# A nanobody against a Pseudonocardia EVE domain

The surface this nanobody covers is a patch of beta strands on an EVE domain-containing protein from Pseudonocardia, bordered by the target's N-terminus, a helix and an acidic C-terminal tail. However believable they look, all structures and binding effects here are computed, not measured.

Target sequence: MTSGRWVWTSRPGAEAELGIGERSWCCSPATRAGDVGVVYRSRERKDVSHLVAVRSDADLTGDRPACLVRVVARFPEPLPLARMRADPVLQLWPALRACFVQRCSPVPDAVWARLCELLPIDALDDE

Starting nanobody: EVQLVESGGGLVQAGGSLRLSCVASGITVSNRITAWYRQPPGNERDWVATISSRGTEYADSVKGRFTVSRDNAKNTLYLQMNSLEPEDTATYYCWDLRYAIWGQGTLVTVSS

Co-folded model of the target and the binder:
């Protein structure tokens, strides 16, 4: 079985939400426990910076869907928007083409695979 | 290609113990963020425990009773479950963060 893959857009001034730990974030109503994701930091940073794991299904009982998200790690070298726009796979990412305006957007399989090549997912686990 | 296969589930009395196994193929379990999730009958999936190079982490409901570990030589993830309660009844899934995959699960039923 495969899990969903998501990108969250973080606005300037939201640094406290990006510390290692678990928090409730607005999400897609399709989000399920065991989904994975990355964080795009908008405006001043303009990069993919953090790795996250989803710890609950989307709770649809409030005004907006929300789930528990574990910020697992910060990438040592965040991936800048300029590099993503130059990449033949990532330039086709619908969320990127929409300028990451949605708070939570899907990451297609080919995009996820390319992100894993460009970001050191494995290097986040020290020996 | 990449697969996780859980085993070791079964019927056990409250207070008993079980050890679940998850054999990985197509990936190695060493130096990865891997975890156990469970799905109680008729309910959503719950996170249980995570193991990575930085250590282990447990949901409050299982702390002190469950232990996650791995054997890199056998490419296998384990969940040792002690002091089982009926509320632990669920299908248990092994999970890998990078590939966003899990296995087909193994059913644990705890009777009172």
């Amino acid at each position: 079985m495969t899990s969903g893959r998501w990108v969250w857009t973080s606005r300037p001034g939201a640094e406290a939400e990006l510390g290692i730990g678990e928090r409730s974030w607005c999400c897609s109503p399709a989000t399920r426990a065991g989904d994975v994701g990355v964080v795009y930091r908008s405006r001043e940073r303009k990069d993919v910076s953090h790795l996250v794991a989803v710890r609950s299904d989307a709770d649809l009982t409030g005004d907006r869907p929300a789930c528990l998200v574990r910020v697992v790690a910060r990438f040592p070298e965040p991936l800048p928007l300029a590099r993503m726009r130059a990449d033949p796979v990532l330039q086709l990412w619908p969320a990127l083409r929409a300028c990451f305006v949605q708070r939570c957007s899907p990451v297609p399989d080919a995009v996820w695979a390319r992100l894993c090549e460009l970001l050191p997912i494995d290097a986040l686990d020290d020996e | 290609e990449v697969q996780l296969v859980e085993s070791g589930g079964g019927l056990v009395q409250a207070g008993g113990s079980l050890r679940l196994s998850c054999v990985a193929s197509g990936i190695t379990v060493s130096n990865r963020i891997t975890a156990w999730y469970r799905q109680p009958p008729g309910n959503e999936r719950d996170w249980v425990a995570t193991i990575s190079s930085r250590g282990t982490e447990y949901a409050d409901s299982v702390k002190g009773r469950f232990t996650v570990s791995r054997d890199n030589a056998k490419n296998t993830l384990y969940l040792q479950m002690n002091s089982l309660e009926p509320e632990d009844t669920a299908t248990y899934y092994c999970w890998d963060l990078r590939y966003a995959i899990w296995g087909q699960g193994t059913l644990v039923t705890v009777s009172s």

Residues are numbered sequentially along each chain, not by an antibody scheme. Each round makes one swap in the best design so far, and the swap is kept only if the prediction improves.

## The CDR3 and CDR1 loops

Q: Binder L97, in CDR3, rests against the target's strand residues V36 and L51. What does L97->S do in round 1?

A: It is predicted to diminish binding sharply, and the nanobody no longer has a reliable placement on the target. Serine is short and polar, so it probably cannot cover these greasy side chains as leucine does.

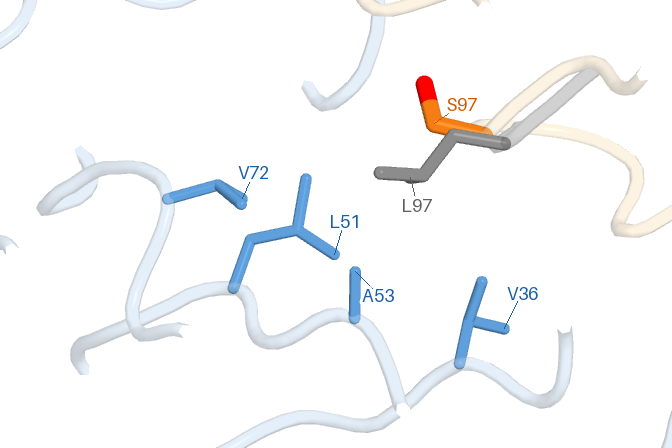
L97->S near target V36, L51, A53 and V72, with the old side chain gray, the new one orange and the target's residues blue. Dashes in these pictures mark polar contacts in a single prediction; only those that persist from model to model count as bonds in the text.

Q: In CDR1, binder I33 lies against target D125 and hydrogen-bonds to it through its own backbone. How does I33->V fare in round 2?

A: A steep loss of binding is predicted, with no dependable model of the complex. Valine keeps the backbone and is just one carbon smaller, so the D125 contact hardly explains this. Isoleucine's extra reach may matter.

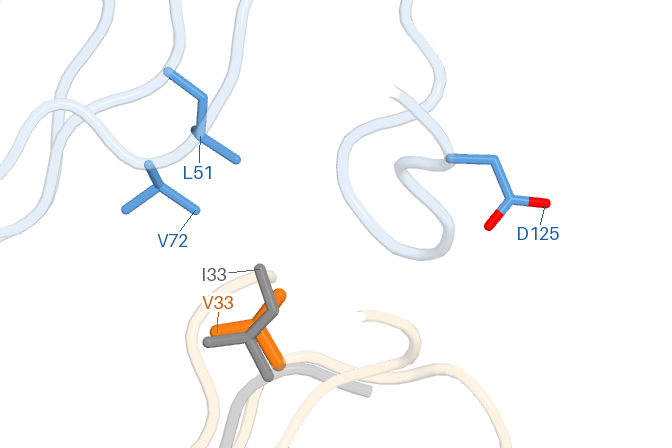
I33->V with target L51, V72 and D125.

Q: Binder N31, also in CDR1, only grazes D122 and D125 in the target's tail. What follows from N31->G in round 3?

A: Predicted binding stays about level, and N31 is retained. Glycine still brushes D122, which suggests that the asparagine side chain contributes little.

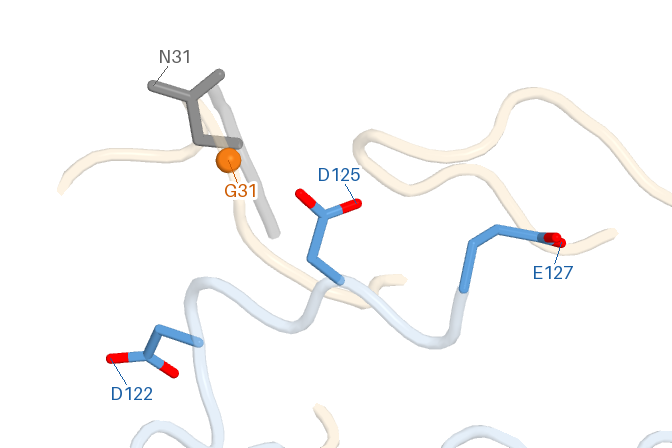
N31->G with target D122, D125 and E127.

## CDR3 over the target's strands

Q: Binder W95, in CDR3, lies across target G34, V36 and A53 and donates a hydrogen bond to the G34 backbone. What happens with W95->R in round 4?

A: The swap is predicted to diminish binding greatly, leaving no trustworthy bound arrangement. Arginine can donate hydrogen bonds too, but a flexible, charged chain is likely a poor substitute for a flat ring on this mostly nonpolar spot.

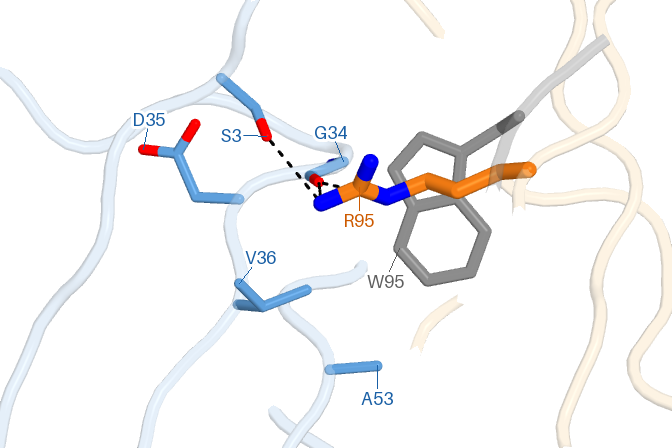
W95->R with target S3, G34, D35, V36 and A53.

Q: Binder A100, in CDR3, hydrogen-bonds through its backbone to target S3 and nestles against S3, R5 and V36. What comes of A100->I in round 5?

A: Modelled binding falls heavily, and the position of the nanobody becomes uncertain. A bulkier side chain may hold the loop too far from the target for its backbone to pair with S3.

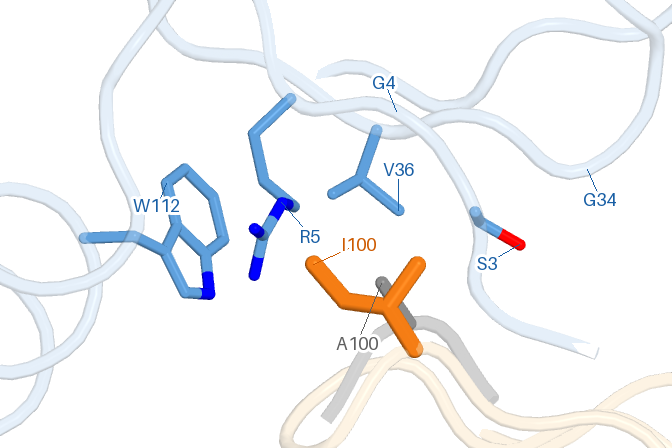
A100->I with target S3, G4, R5, G34, V36 and W112.

Q: Round 6 puts another aromatic in place of binder W95, which covers target G34, V36 and A53. What is the effect of W95->Y?

A: This is predicted to diminish binding severely, and no convincing complex emerges. Tyrosine has a smaller ring and carries its hydrogen-bond donor in a different place, so it probably cannot both cover the patch and meet the G34 backbone.

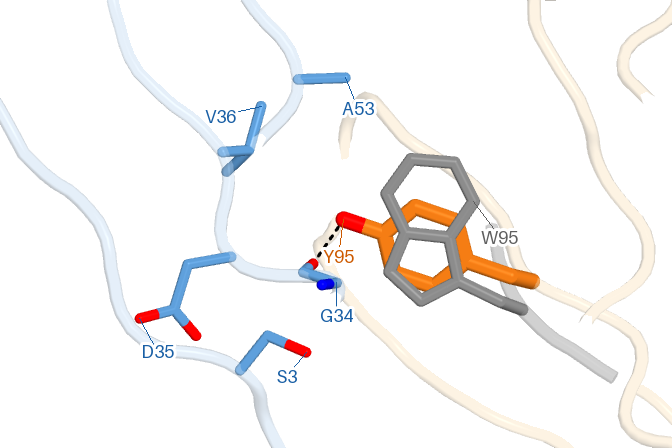
W95->Y with target S3, G34, D35, V36 and A53.

## CDR1 and CDR3 around the central patch

Q: Round 7 exchanges binder I33, which leans on target D125, for its isomer. What does I33->L do?

A: Predicted binding drops far below that of the best design so far, and the model finds no secure placement. Leucine matches isoleucine in size and greasiness but branches farther from the backbone. Together with the valine result, this suggests a need for exact shape, perhaps to support the loop itself.

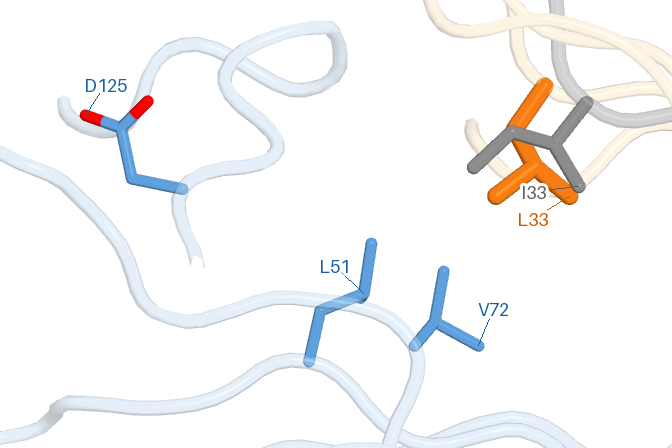
I33->L with target L51, V72 and D125.

Q: Binder Y99, in CDR3, uses its backbone to hydrogen-bond to target R5. How does Y99->N turn out in round 8?

A: It is predicted to boost binding, and N99 joins the best design so far. The asparagine has only a faint contact with R5, but neighbouring binder R98 gains a hydrogen bond to the backbone of C116 in the target's helix. The benefit may be indirect: asparagine suits tight turns and could let the loop settle more favorably.

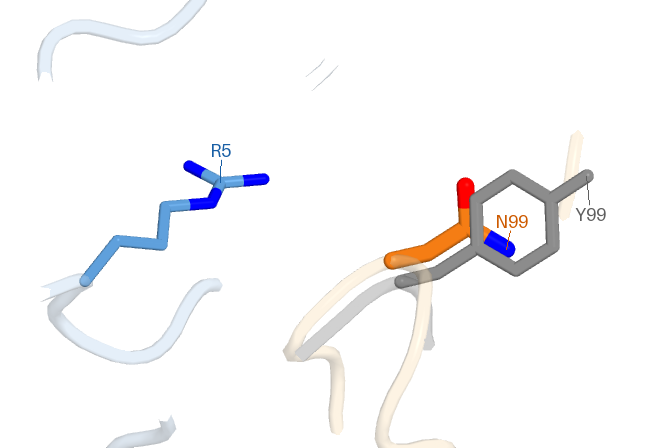
Y99->N with target R5.

Q: In the design now carrying N99, binder W95 touches target G34 and V36 and bonds to the G34 backbone. What does W95->T bring in round 9?

A: The swap is predicted to diminish binding. Threonine makes no lasting contact with the target, binder R98 loses its salt bridge to target D122, and binder A100 leaves target V36. These wider losses suggest that the tryptophan helps seat the rest of CDR3.

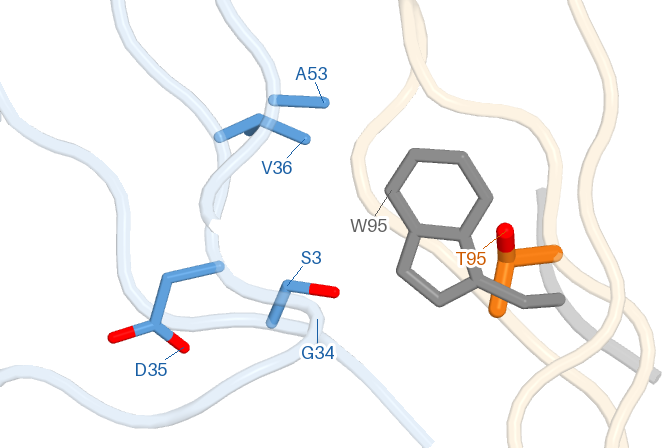
W95->T with target S3, G34, D35, V36 and A53.

## Beside the target's C-terminal tail

Q: Binder I33 now makes only glancing contact with target L51, V72, I121 and D122. What is the result of I33->N in round 10?

A: A large fall in binding is predicted, and the complex cannot be modelled with confidence. Such light contacts do not account for so large an effect. A polar amide may be unwelcome among these mostly nonpolar neighbours, but valine and leucine also do poorly, so shape probably matters as well.

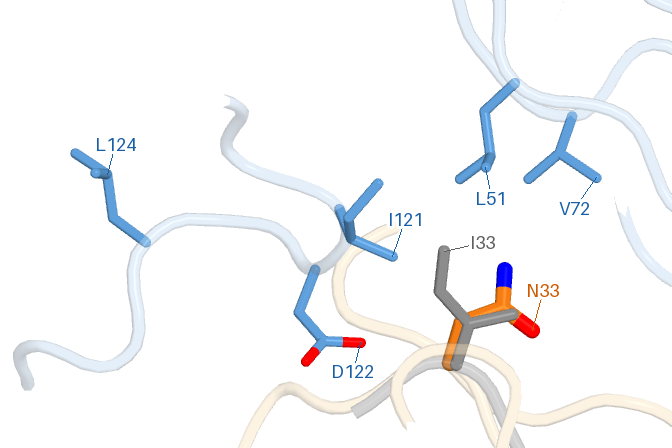
I33->N with target L51, V72, I121, D122 and L124.

Q: Binder N31 skims target D122 and A123 in the best design so far. What changes with N31->H in round 11?

A: Binding is predicted to be essentially unchanged, so the swap is not kept. Histidine does reach target D126, lying against it and forming a hydrogen bond. A bond to an exposed and probably mobile tail may be worth little more than the bonds to water it replaces.

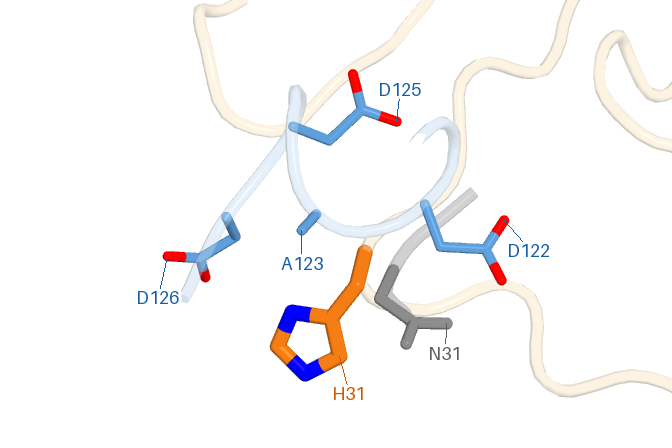
N31->H with target D122, A123, D125 and D126.

Q: Binder S52, in CDR2, has no persistent contact with the target. Where does S52->D lead in round 12?

A: It is predicted to boost binding strongly, and D52 is carried forward alongside N99. Both D52 and binder I33 now lie against target L124. Aspartate is no obvious partner for leucine, and it gains no salt bridge to the target, so the contacts explain this only in part. It may organize the nearby binder loops into a better seat for L124.

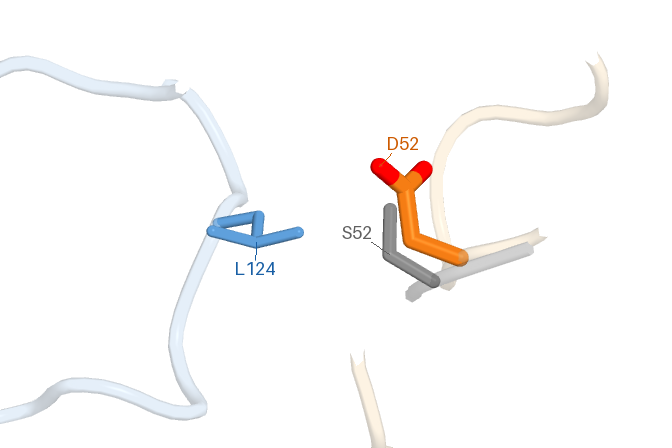
S52->D with target L124.

## CDR3 between the strands and the N-terminus

Q: With N99 and D52 in place, binder W95 spans target G34, V36 and A53 and keeps its bond to the G34 backbone. What does W95->L do in round 13?

A: Predicted binding is greatly diminished. Leucine touches G34 but makes no hydrogen bond, and the nanobody shifts. Binder D52 and R54 lose target L124, and R54 also loses its bond to the backbone of target V72. Binder I33 meets V72, while binder R45 reaches target M1 and comes close to the like charge of target R32. Greasiness alone seems insufficient to hold the original orientation.

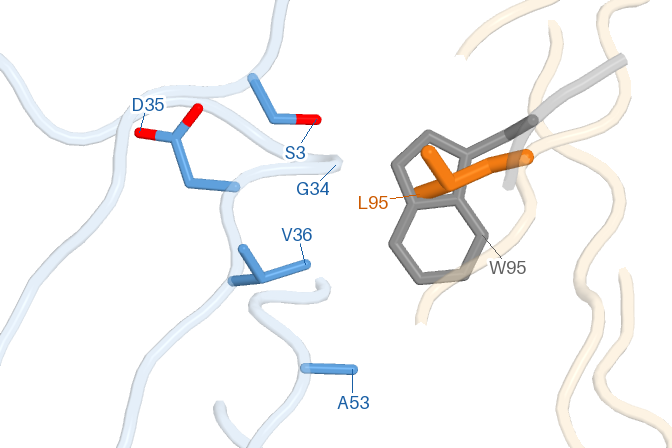
W95->L with target S3, G34, D35, V36 and A53.

Q: Binder I101, in CDR3, lightly brushes target M1, T2 and S3. How does I101->W fare in round 14?

A: It is predicted to diminish binding, even though the tryptophan settles against M1 and T2 and binder A100 gains contact with target S3. The contacts do not explain the loss. A large ring might strain the loop or the target's N-terminus by more than the added contact repays.

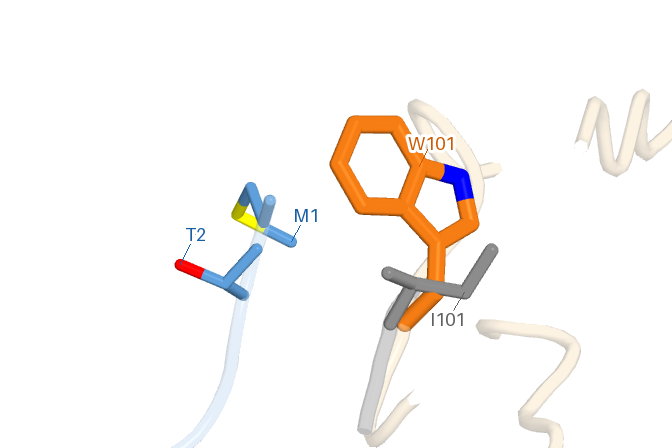
I101->W with target M1 and T2.

Q: Round 15 places a long, flexible side chain where binder W95 covers target G34, V36 and A53. What follows from W95->M?

A: The prediction is for much weaker binding. Methionine only grazes target S3, G34 and V36. Binder D52 and R54 lose target L124, and binder L97 loses target L51. New contacts from binder I33 to target V72 and from binder R45 to target A33 do not compensate. Like the other replacements, methionine lacks the broad, rigid ring with a well-placed donor that this site appears to need.

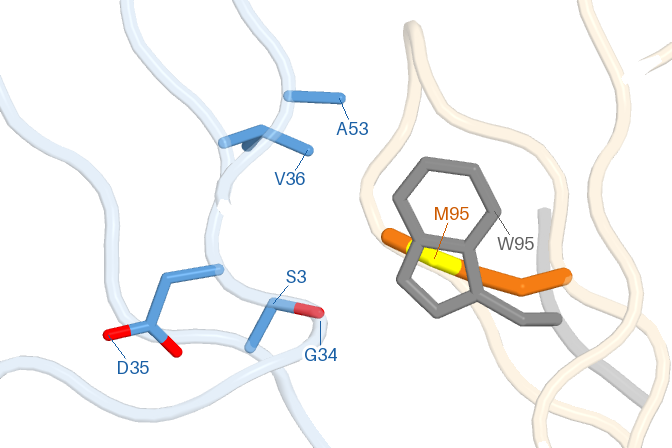
W95->M with target S3, G34, D35, V36 and A53.

Q: Binder A100 pairs backbone to backbone with target S3 and sits against target R5 and V36. What comes of A100->L in round 16?

A: This is predicted to diminish binding substantially. Leucine touches S3, R5, V36 and W112, but the backbone pairing disappears and the nanobody moves. Binder R45 and W102 gain contacts around target M1, T2 and A33, while binder R32 loses its salt bridge to target D122, and binder I33 and D52 lose target L124. As with isoleucine, the likely trouble is too much bulk in a tight space.

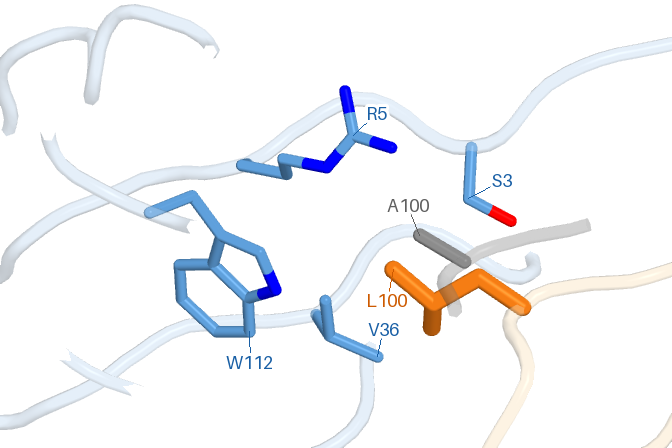
A100->L with target S3, R5, V36 and W112.

## The whole interface

The best design overall comes from round 12 and carries Y99->N and S52->D. It is predicted to bind far better than the starting nanobody, and its interface is modelled with confidence.

Final nanobody: EVQLVESGGGLVQAGGSLRLSCVASGITVSNRITAWYRQPPGNERDWVATIDSRGTEYADSVKGRFTVSRDNAKNTLYLQMNSLEPEDTATYYCWDLRNAIWGQGTLVTVSS

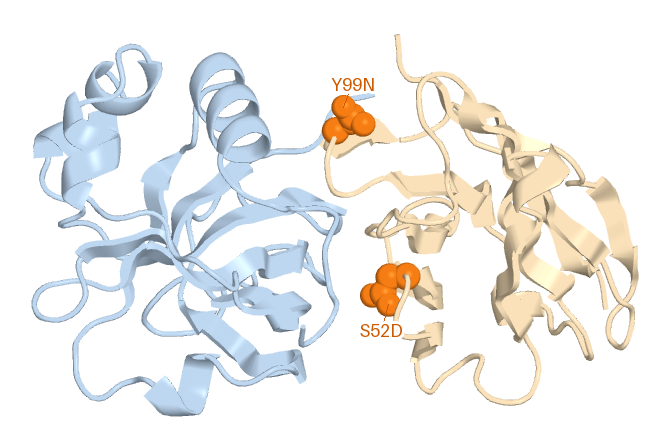
The final complex, with the target pale blue, the binder pale orange and the side chains that differ from the start as orange spheres.

On the target's strands, the predictions favor a closely fitted, largely nonpolar CDR3. Binder W95 covers G34, V36 and A53 while bonding to the G34 backbone, and binder L97 covers V36 and L51. Binder A100 appears to need its small size to pair with target S3. At binder position 99 asparagine is preferred to tyrosine, and in the final model its backbone bonds to target R5.

At the tail, the predictions favor isoleucine at binder position 33 and aspartate at 52, which join binder R54 around target L124. Binder position 31 accepts glycine or histidine with little predicted effect.

Other contacts appear in the final model but are untested by swaps. Binder R32 and R98 form salt bridges with target D122, and binder E57 does so with target R55 and R70. The framework contributes too, with binder Y37 against target A33 and G34, W47 against target R55, and W102 against target M1.

The predictions argue against replacing binder W95 or I33, even with close relatives, against a small polar residue at 97, and against added bulk at 100 or 101. Extra contacts at the edge are no guarantee of better predicted binding, especially if they come at the cost of the S3 pairing or the hold on target L124.